# Shaping a helical binder for the cold shock protein CspA8

Our target was CspA8 from Rhizobiaceae, a member of the cold shock family, whose small β-barrels typically bind single-stranded nucleic acids. The site was a face of its β-sheet rich in aromatic side chains, bordered by loops bearing lysines and small polar residues.

The target sequence: MTTGTVKWFNSTKGFGFIAPDDGSADVFVHISAVERAGMNSIVEGQKLGFELERDNKSGKMSAGQLRAA

The starting minibinder, 93 residues long: SAKSVLKRKKKKYDKIIDKYLSGRERRDFKKWFFNMMDYMYNFYKQMIKDVKNGGLYSGKKAKKIIKNLIKELENDFDKEFNEFLEIIKDLNQ

Predicted complex (target, then binder):
């Protein structure tokens, strides 16, 4: 599990970014991951735990399994 | 070439992203998406280098394989970008 801070989240557009605590590249988060976690929304500055989901072909880095941290 | 595909698609997507995003959303999304494109490019670039240097194929066969890899890269770029467009269109309707 990785931890980070919500950089921003736009609920109208359905996505945002998390800045990992270790300083690695920003991680995309889709509204479906927020919904699957049972969260109404996420907001800038919110601390979260997540699993980094990397597509092995594209290298796409997304956040899943969001948790309160 | 694979590099020309990368440059052309970045330029195309850059214009389209500007239509949907602004401010820090535009900046952060472009950084994330174009980094993914660079990763994909480097993945295919290494495969192309291996075909050229690997000795299993030469001449006409190697050129055909490389051409197909470049086409596959272009298709993968479009696939990823179309997924972004689906996200934007579904929520803004």
């Amino acid at each position: 599990m990785t931890t980070g801070t919500v950089k921003w989240f736009n609920s109208t557009k359905g996505f945002g970014f998390i800045a990992p605590d270790d300083g690695s590249a920003d991680v995309f988060v889709h509204i479906s991951a927020v919904e699957r976690a049972g969260m109404n929304s996420i907001v800038e500055g919110q601390k979260l735990g997540f699993e980094l989901e990397r597509d092995n072909k594209s290298g796409k880095m997304s956040a899943g399994q969001l948790r309160a941290a | 070439s694979a590099k020309s595909v990368l440059k052309r698609k970045k330029k195309k997507y850059d214009k389209i992203i500007d239509k949907y995003l602004s401010g820090r959303e535009r900046r952060d999304f472009k950084k994330w998406f174009f980094n993914m494109m660079d990763y994909m490019y480097n993945f295919y670039k290494q495969m192309i280098k291996d075909v050229k240097n690997g000795g299993l194929y030469s001449g006409k066969k190697a050129k055909k394989i490389i051409k197909n890899l470049i086409k596959e890269l272009e298709n993968d770029f479009d696939k990823e970008f179309n997924e972004f467009l689906e996200i934007i269109k579904d929520l803004n309707q």

All structures and outcomes here were computed, and none was checked by experiment.

At the start, the binder's second helix lay across the target's Trp8, Phe15, Phe17 and Phe28, while its third helix offered acidic side chains to the target's Lys57 and Lys60. A script chose swaps in the binder and applied each set to the best design so far, which we will call the incumbent.

## The aromatic face

Design 1 combined E25N, W32F and M36T in helix 2, and was expected to reduce affinity. Asn25 kept the hydrogen bond to the target's Asn10 but lost the salt bridge to its Lys13. Phe32 still lay against the target's Phe17 and Phe28 but, lacking an indole NH, made no hydrogen bond to the Met61 backbone. Thr36 kept methionine's partners. Either polar loss may have mattered, and the start remained the incumbent.

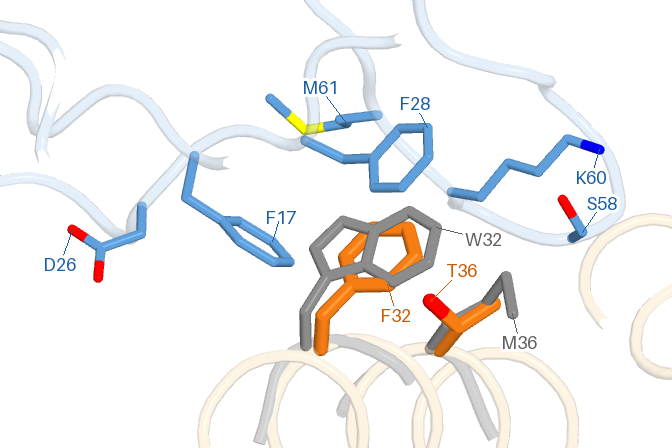
W32F and M36T near the target's Phe17, Phe28, Lys60 and Met61, with old side chains gray, new ones orange and target residues blue. Throughout, dashed lines are the polar contacts of just the one model drawn; a bond that most other predictions lack is treated as absent in the text.

Design 2, with F84L in helix 3 and N92S in the tail, was expected to enhance affinity. Phe84 had only grazed the target's Phe15, whereas Leu84 settled against its Phe28, and the binder's Ile88 now reached Phe15. Ser92 made no lasting contact. Elsewhere, the binder's Tyr44 gained a hydrogen bond to the target's Lys57, while the salt bridges to Lys60 disappeared. The smaller leucine plausibly fitted the aromatic surface better. Both swaps were carried forward.

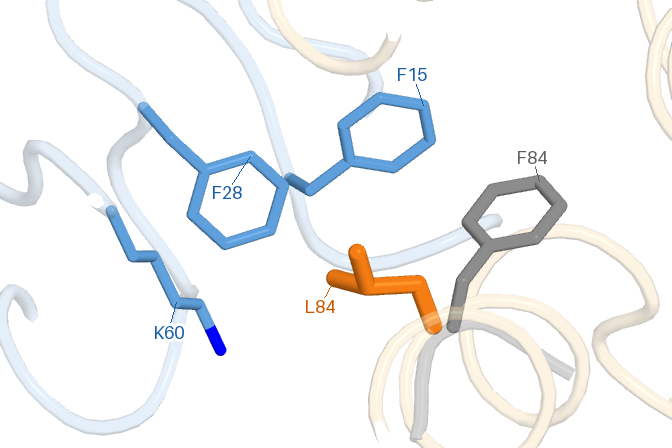
F84L beside the target's Phe15, Phe28 and Lys60.

## Beside the target's Lys57

For design 3, F43Y and Q46R in helix 2, predicted affinity was about unchanged. Tyr43 leaned on the target's Lys57 as phenylalanine had, and position 46 made no stable contact either way. The incumbent stayed.

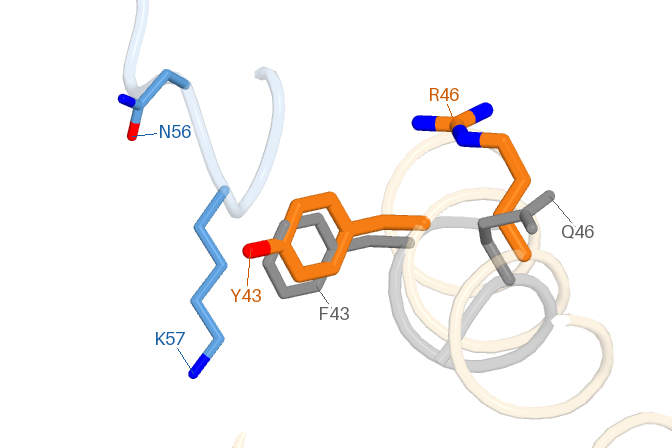
F43Y and Q46R with the target's Asn56 and Lys57.

Design 4 paired Y20F in helix 1 with F43L, and was expected to leave affinity much as it was. Either ring at position 20 merely brushed the target's Lys13. Leu43 drew back from the target's Lys57, and the binder's Tyr44 let go of that lysine too. A restored salt bridge from the binder's Glu80 to the target's Lys60 may have compensated. Neither swap was kept.

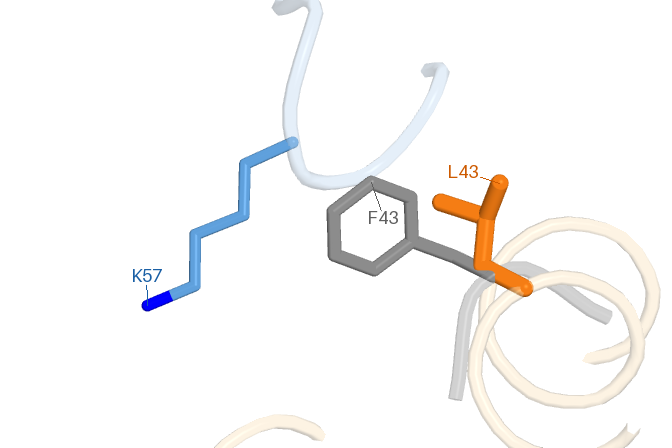
F43L next to the target's Lys57.

## Along helix 2, from the target's Trp8

Design 5 brought E25Y and Y44W, and was expected to reduce affinity sharply. Tyr25 still touched the target's Trp8 and Asn10 but lacked glutamate's hydrogen bond to Asn10, while Trp44 lost hold of the target's Lys57. Polar contacts had gone at distant points on the helix, so the blame could not be assigned.

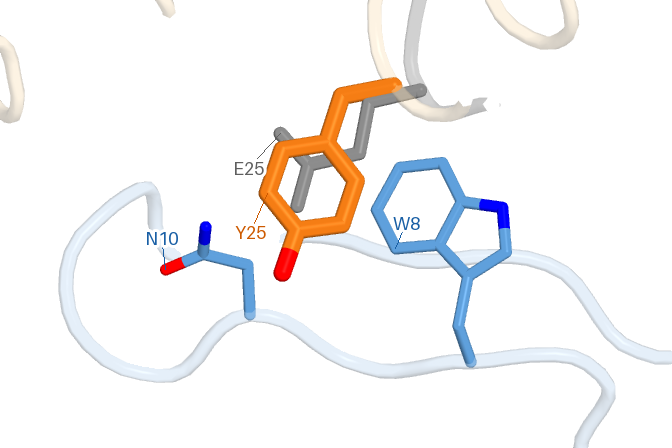
E25Y with the target's Trp8 and Asn10.

With E25D and I87V, design 6 also showed a large reduction in predicted affinity. In the incumbent, Glu25 reached the target's Asn10, and Ile87 in helix 3 rested on its Phe15 and His30. Each swap removed just one carbon, so reach may have mattered, but the variant could not be placed reliably enough to tell.

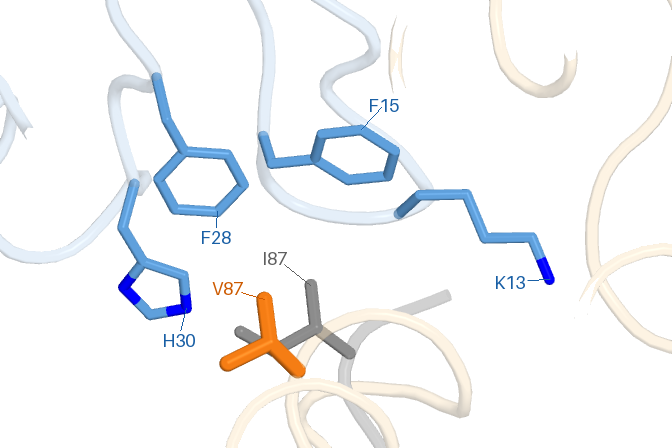
I87V near the target's Phe15, Phe28 and His30.

Design 7, E25F with M40L, was expected to reduce affinity greatly. Phenylalanine could not supply the hydrogen bond to the target's Asn10, and leucine replaced a methionine that had touched its Ser58. No trustworthy model of the new contacts emerged.

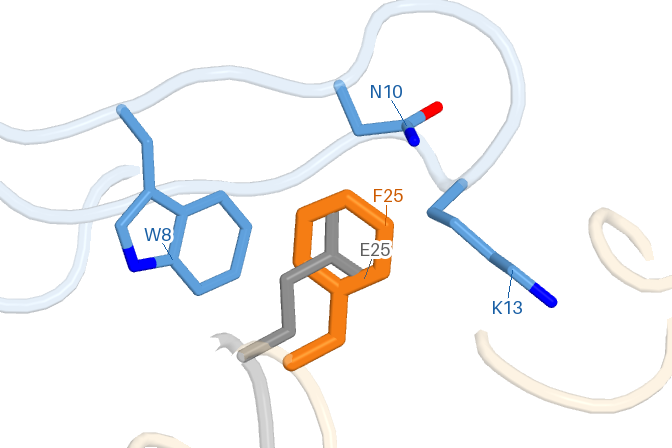
E25F beside the target's Trp8, Asn10 and Lys13.

Design 8 introduced F29M and Y39A, and expected affinity fell steeply. Met29 kept the target's Phe17 as a partner and added Phe15 and Phe28. Ala39, however, gave up tyrosine's hydrogen bond to the target's Asn56 backbone and nearly all its packing along Lys57 to Gly59. That loss, or the missing rigid ring at position 29, could have been responsible.

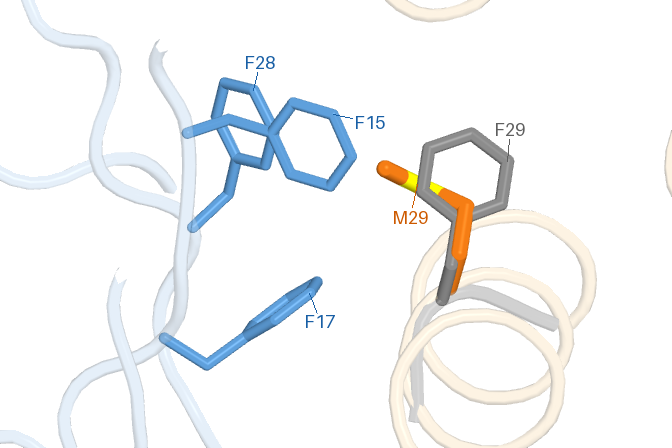
F29M among the target's Phe15, Phe17 and Phe28.

R24S and D28P made design 9, for which a large reduction in affinity was predicted. Arg24 had lain against the target's Trp8 and paired with its Glu44. Asp28 had paired with the target's Lys7 and hydrogen-bonded to Trp8. The variant's placement was uncertain, but both charges were gone, and proline may have disturbed the helix. Design 2 was still the incumbent.

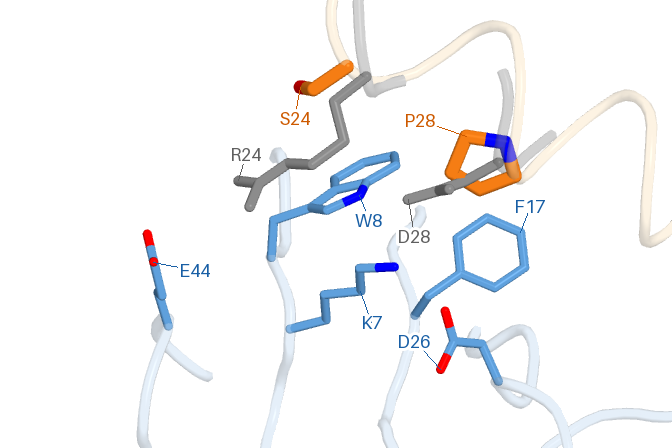
D28P and R24S with the target's Lys7, Trp8, Phe17 and Glu44.

## The target's loops and the binder's tail

Design 10 combined Y39Q and F43Y with D90G in the tail, and was expected to enhance affinity. Positions 39 and 43 both released the target's loop around Lys57, and Gly90 lost most of aspartate's contact with its Thr12 and Lys13. Meanwhile the binder's Gln93 gained hydrogen bonds to the backbone of the target's Ser11 and Thr12, and the binder's Glu80 paired again with the target's Lys60. Perhaps glycine's flexibility let the tail settle. All three swaps were carried forward, so Tyr39 was dispensable, at least in this company.

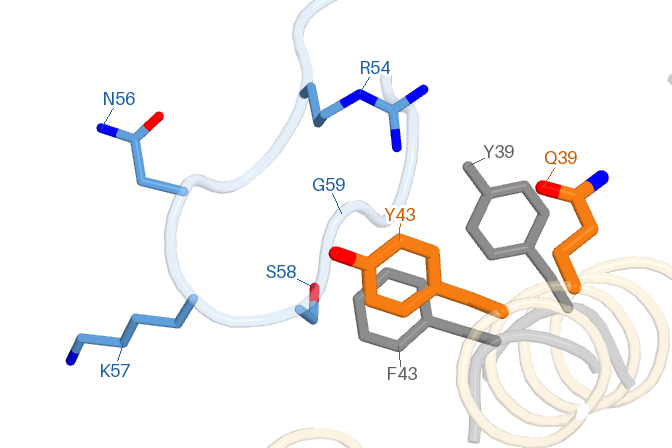
Y39Q and F43Y along the target's Arg54 to Gly59.

## Around the target's Trp8 and Phe28

Design 11, R24W with E25L, was expected to reduce affinity severely. Hydrophobic side chains replaced the partners of the target's Glu44 and Asn10. No dependable pose was found, but the result suggested that the surroundings of its Trp8 called for polar groups as well as packing.

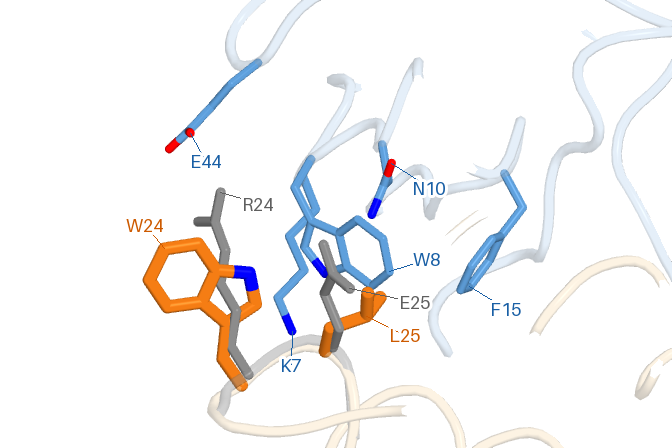
E25L and R24W, with the variant laid onto the earlier design's pose, near the target's Trp8, Asn10 and Glu44.

In design 12, L21R and L84W greatly reduced predicted affinity. Leu21, in the loop before helix 2, had covered the target's Phe15, and Leu84 its Phe28. Charge at one spot or bulk at the other may have spoiled the fit, though the complex was too uncertain to show it.

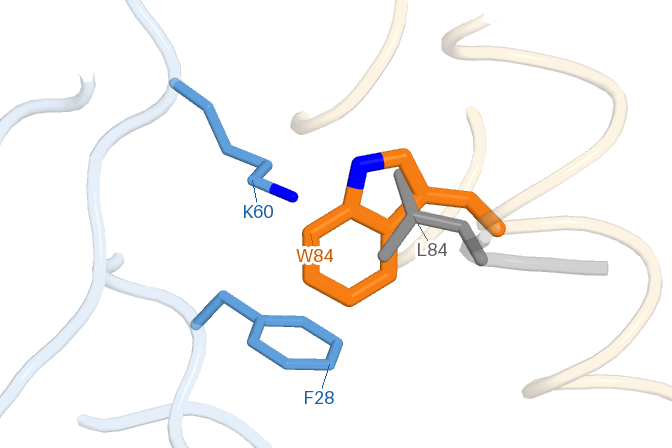
L84W beside the target's Phe28 and Lys60.

## The periphery and the target's Lys60

Design 13 carried M47K in helix 2 with K64E and I65V in helix 3, and no real change in affinity was expected. None of these positions engaged the target steadily, before or after.

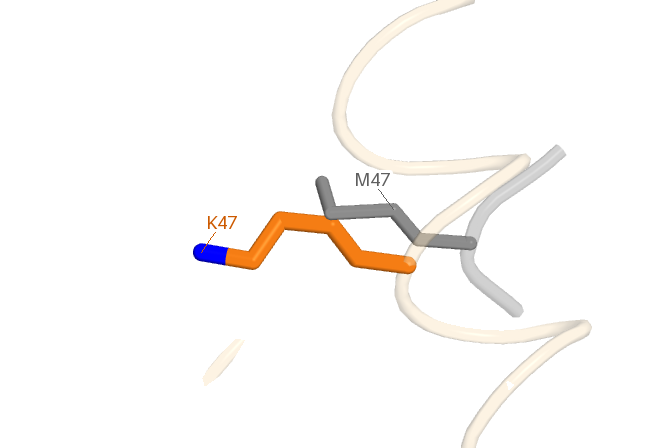
M47K, with no target residue close enough to be drawn.

For design 14, with E80D, E83T and Q93L, expected affinity again held about level. Asp80 kept the salt bridge to the target's Lys60, Thr83 lost its own, and Leu93 gave up glutamine's contacts entirely. The contacts did not explain this tolerance, which cautioned against crediting Gln93 for the earlier gain. Design 10 remained the incumbent.

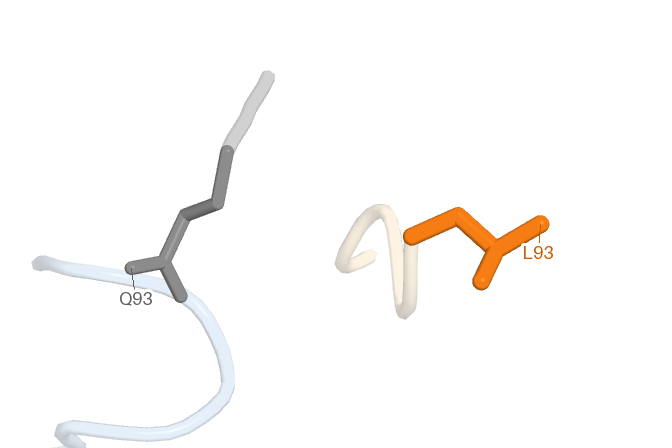
Q93L, with the old binder laid onto the new pose and no target residue near enough to be drawn.

Design 15 joined M36Y to E80K, and was expected to enhance affinity. Met36 had rested on the target's Lys60, whereas Tyr36 lay against its Ser58 and Met61. The binder's Trp32 likewise traded Lys60 for Met61. Lys80 made no persistent contact, giving up the salt bridge but also removing a negative charge near the target's Asp55. Better packing, less repulsion or both may have helped, and this became the incumbent.

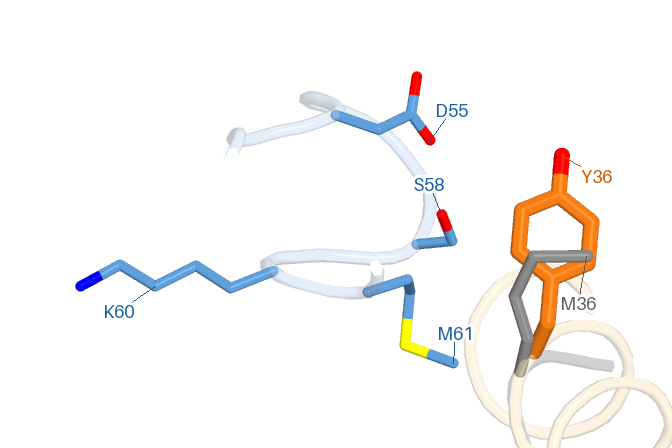
M36Y with the target's Asp55, Ser58, Lys60 and Met61.

## Helix 2 across the sheet

Design 16 made the swaps L21K, R24K and E25H, and was expected to reduce affinity markedly. They altered the partners of the target's Phe15, Trp8, Glu44 and Asn10 all at once. Keeping a positive charge at position 24 was not enough, and no convincing pose remained to show why.

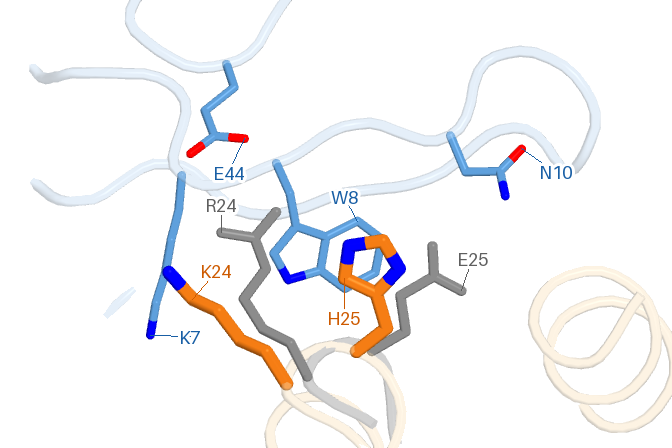
R24K and E25H near the target's Lys7, Trp8, Asn10 and Glu44.

W32Y and Y44W, in design 17, reduced predicted affinity and were not kept. Tyr32 preserved tryptophan's contacts, including the hydrogen bond to the target's Met61 backbone. Trp44 touched the target's Lys57 without hydrogen-bonding to it. The binder's Phe29 also slipped off the target's Phe17, as it had in designs 1 and 5, hinting that the central packing was easily disturbed.

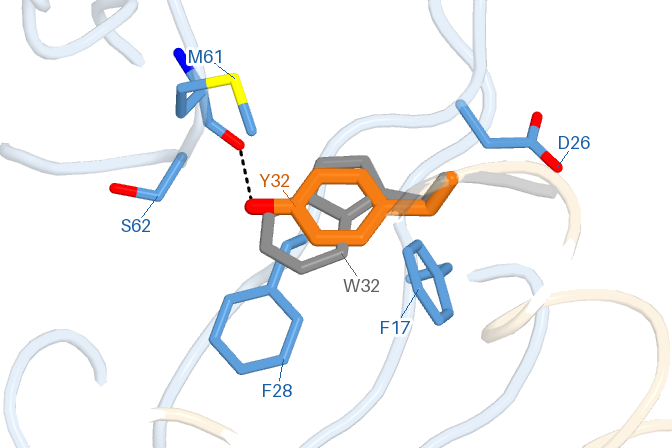
W32Y among the target's Phe17, Phe28 and Met61.

## The whole interface

The best overall was design 15, carrying M36Y, Y39Q, F43Y, E80K, F84L, D90G and N92S. Its interface was modelled with confidence, and its swaps together were expected to enhance affinity greatly over the start.

Its sequence: SAKSVLKRKKKKYDKIIDKYLSGRERRDFKKWFFNYMDQMYNYYKQMIKDVKNGGLYSGKKAKKIIKNLIKELENDFDKKFNELLEIIKGLSQ

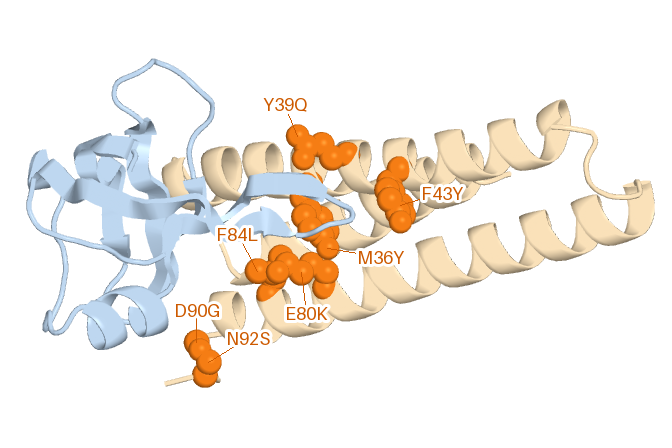
The final complex, with the target pale blue, the binder pale orange and side chains that differ from the start as orange spheres.

So what did this target want? Over its Phe15, Phe17, Phe28 and His30, the predictions favored a fitted hydrophobic surface: aromatic Phe29 and Trp32 from the binder, flanked by aliphatic Leu21, Leu84, Ile87 and Ile88. Around the target's Trp8 they favored charged residues, with the binder's Arg24, Glu25 and Asp28 meeting the target's Glu44, Asn10 and Lys7, respectively. Along the target's Lys57 to Met61, the favored binder offered tyrosines at 36, 43 and 44, with acids at 72 and 76 for Lys57. Salt bridges to the target's Lys60 were dispensable.

The predictions argued most consistently against replacing the binder's Glu25, since every design that did so fared worse. They also disfavored designs with a positive charge at binder position 21, proline at 28, methionine at 29, a smaller ring at 32, or tryptophan at 44 or 84. Because swaps always came in groups, each of these preferences remained an inference about the individual position.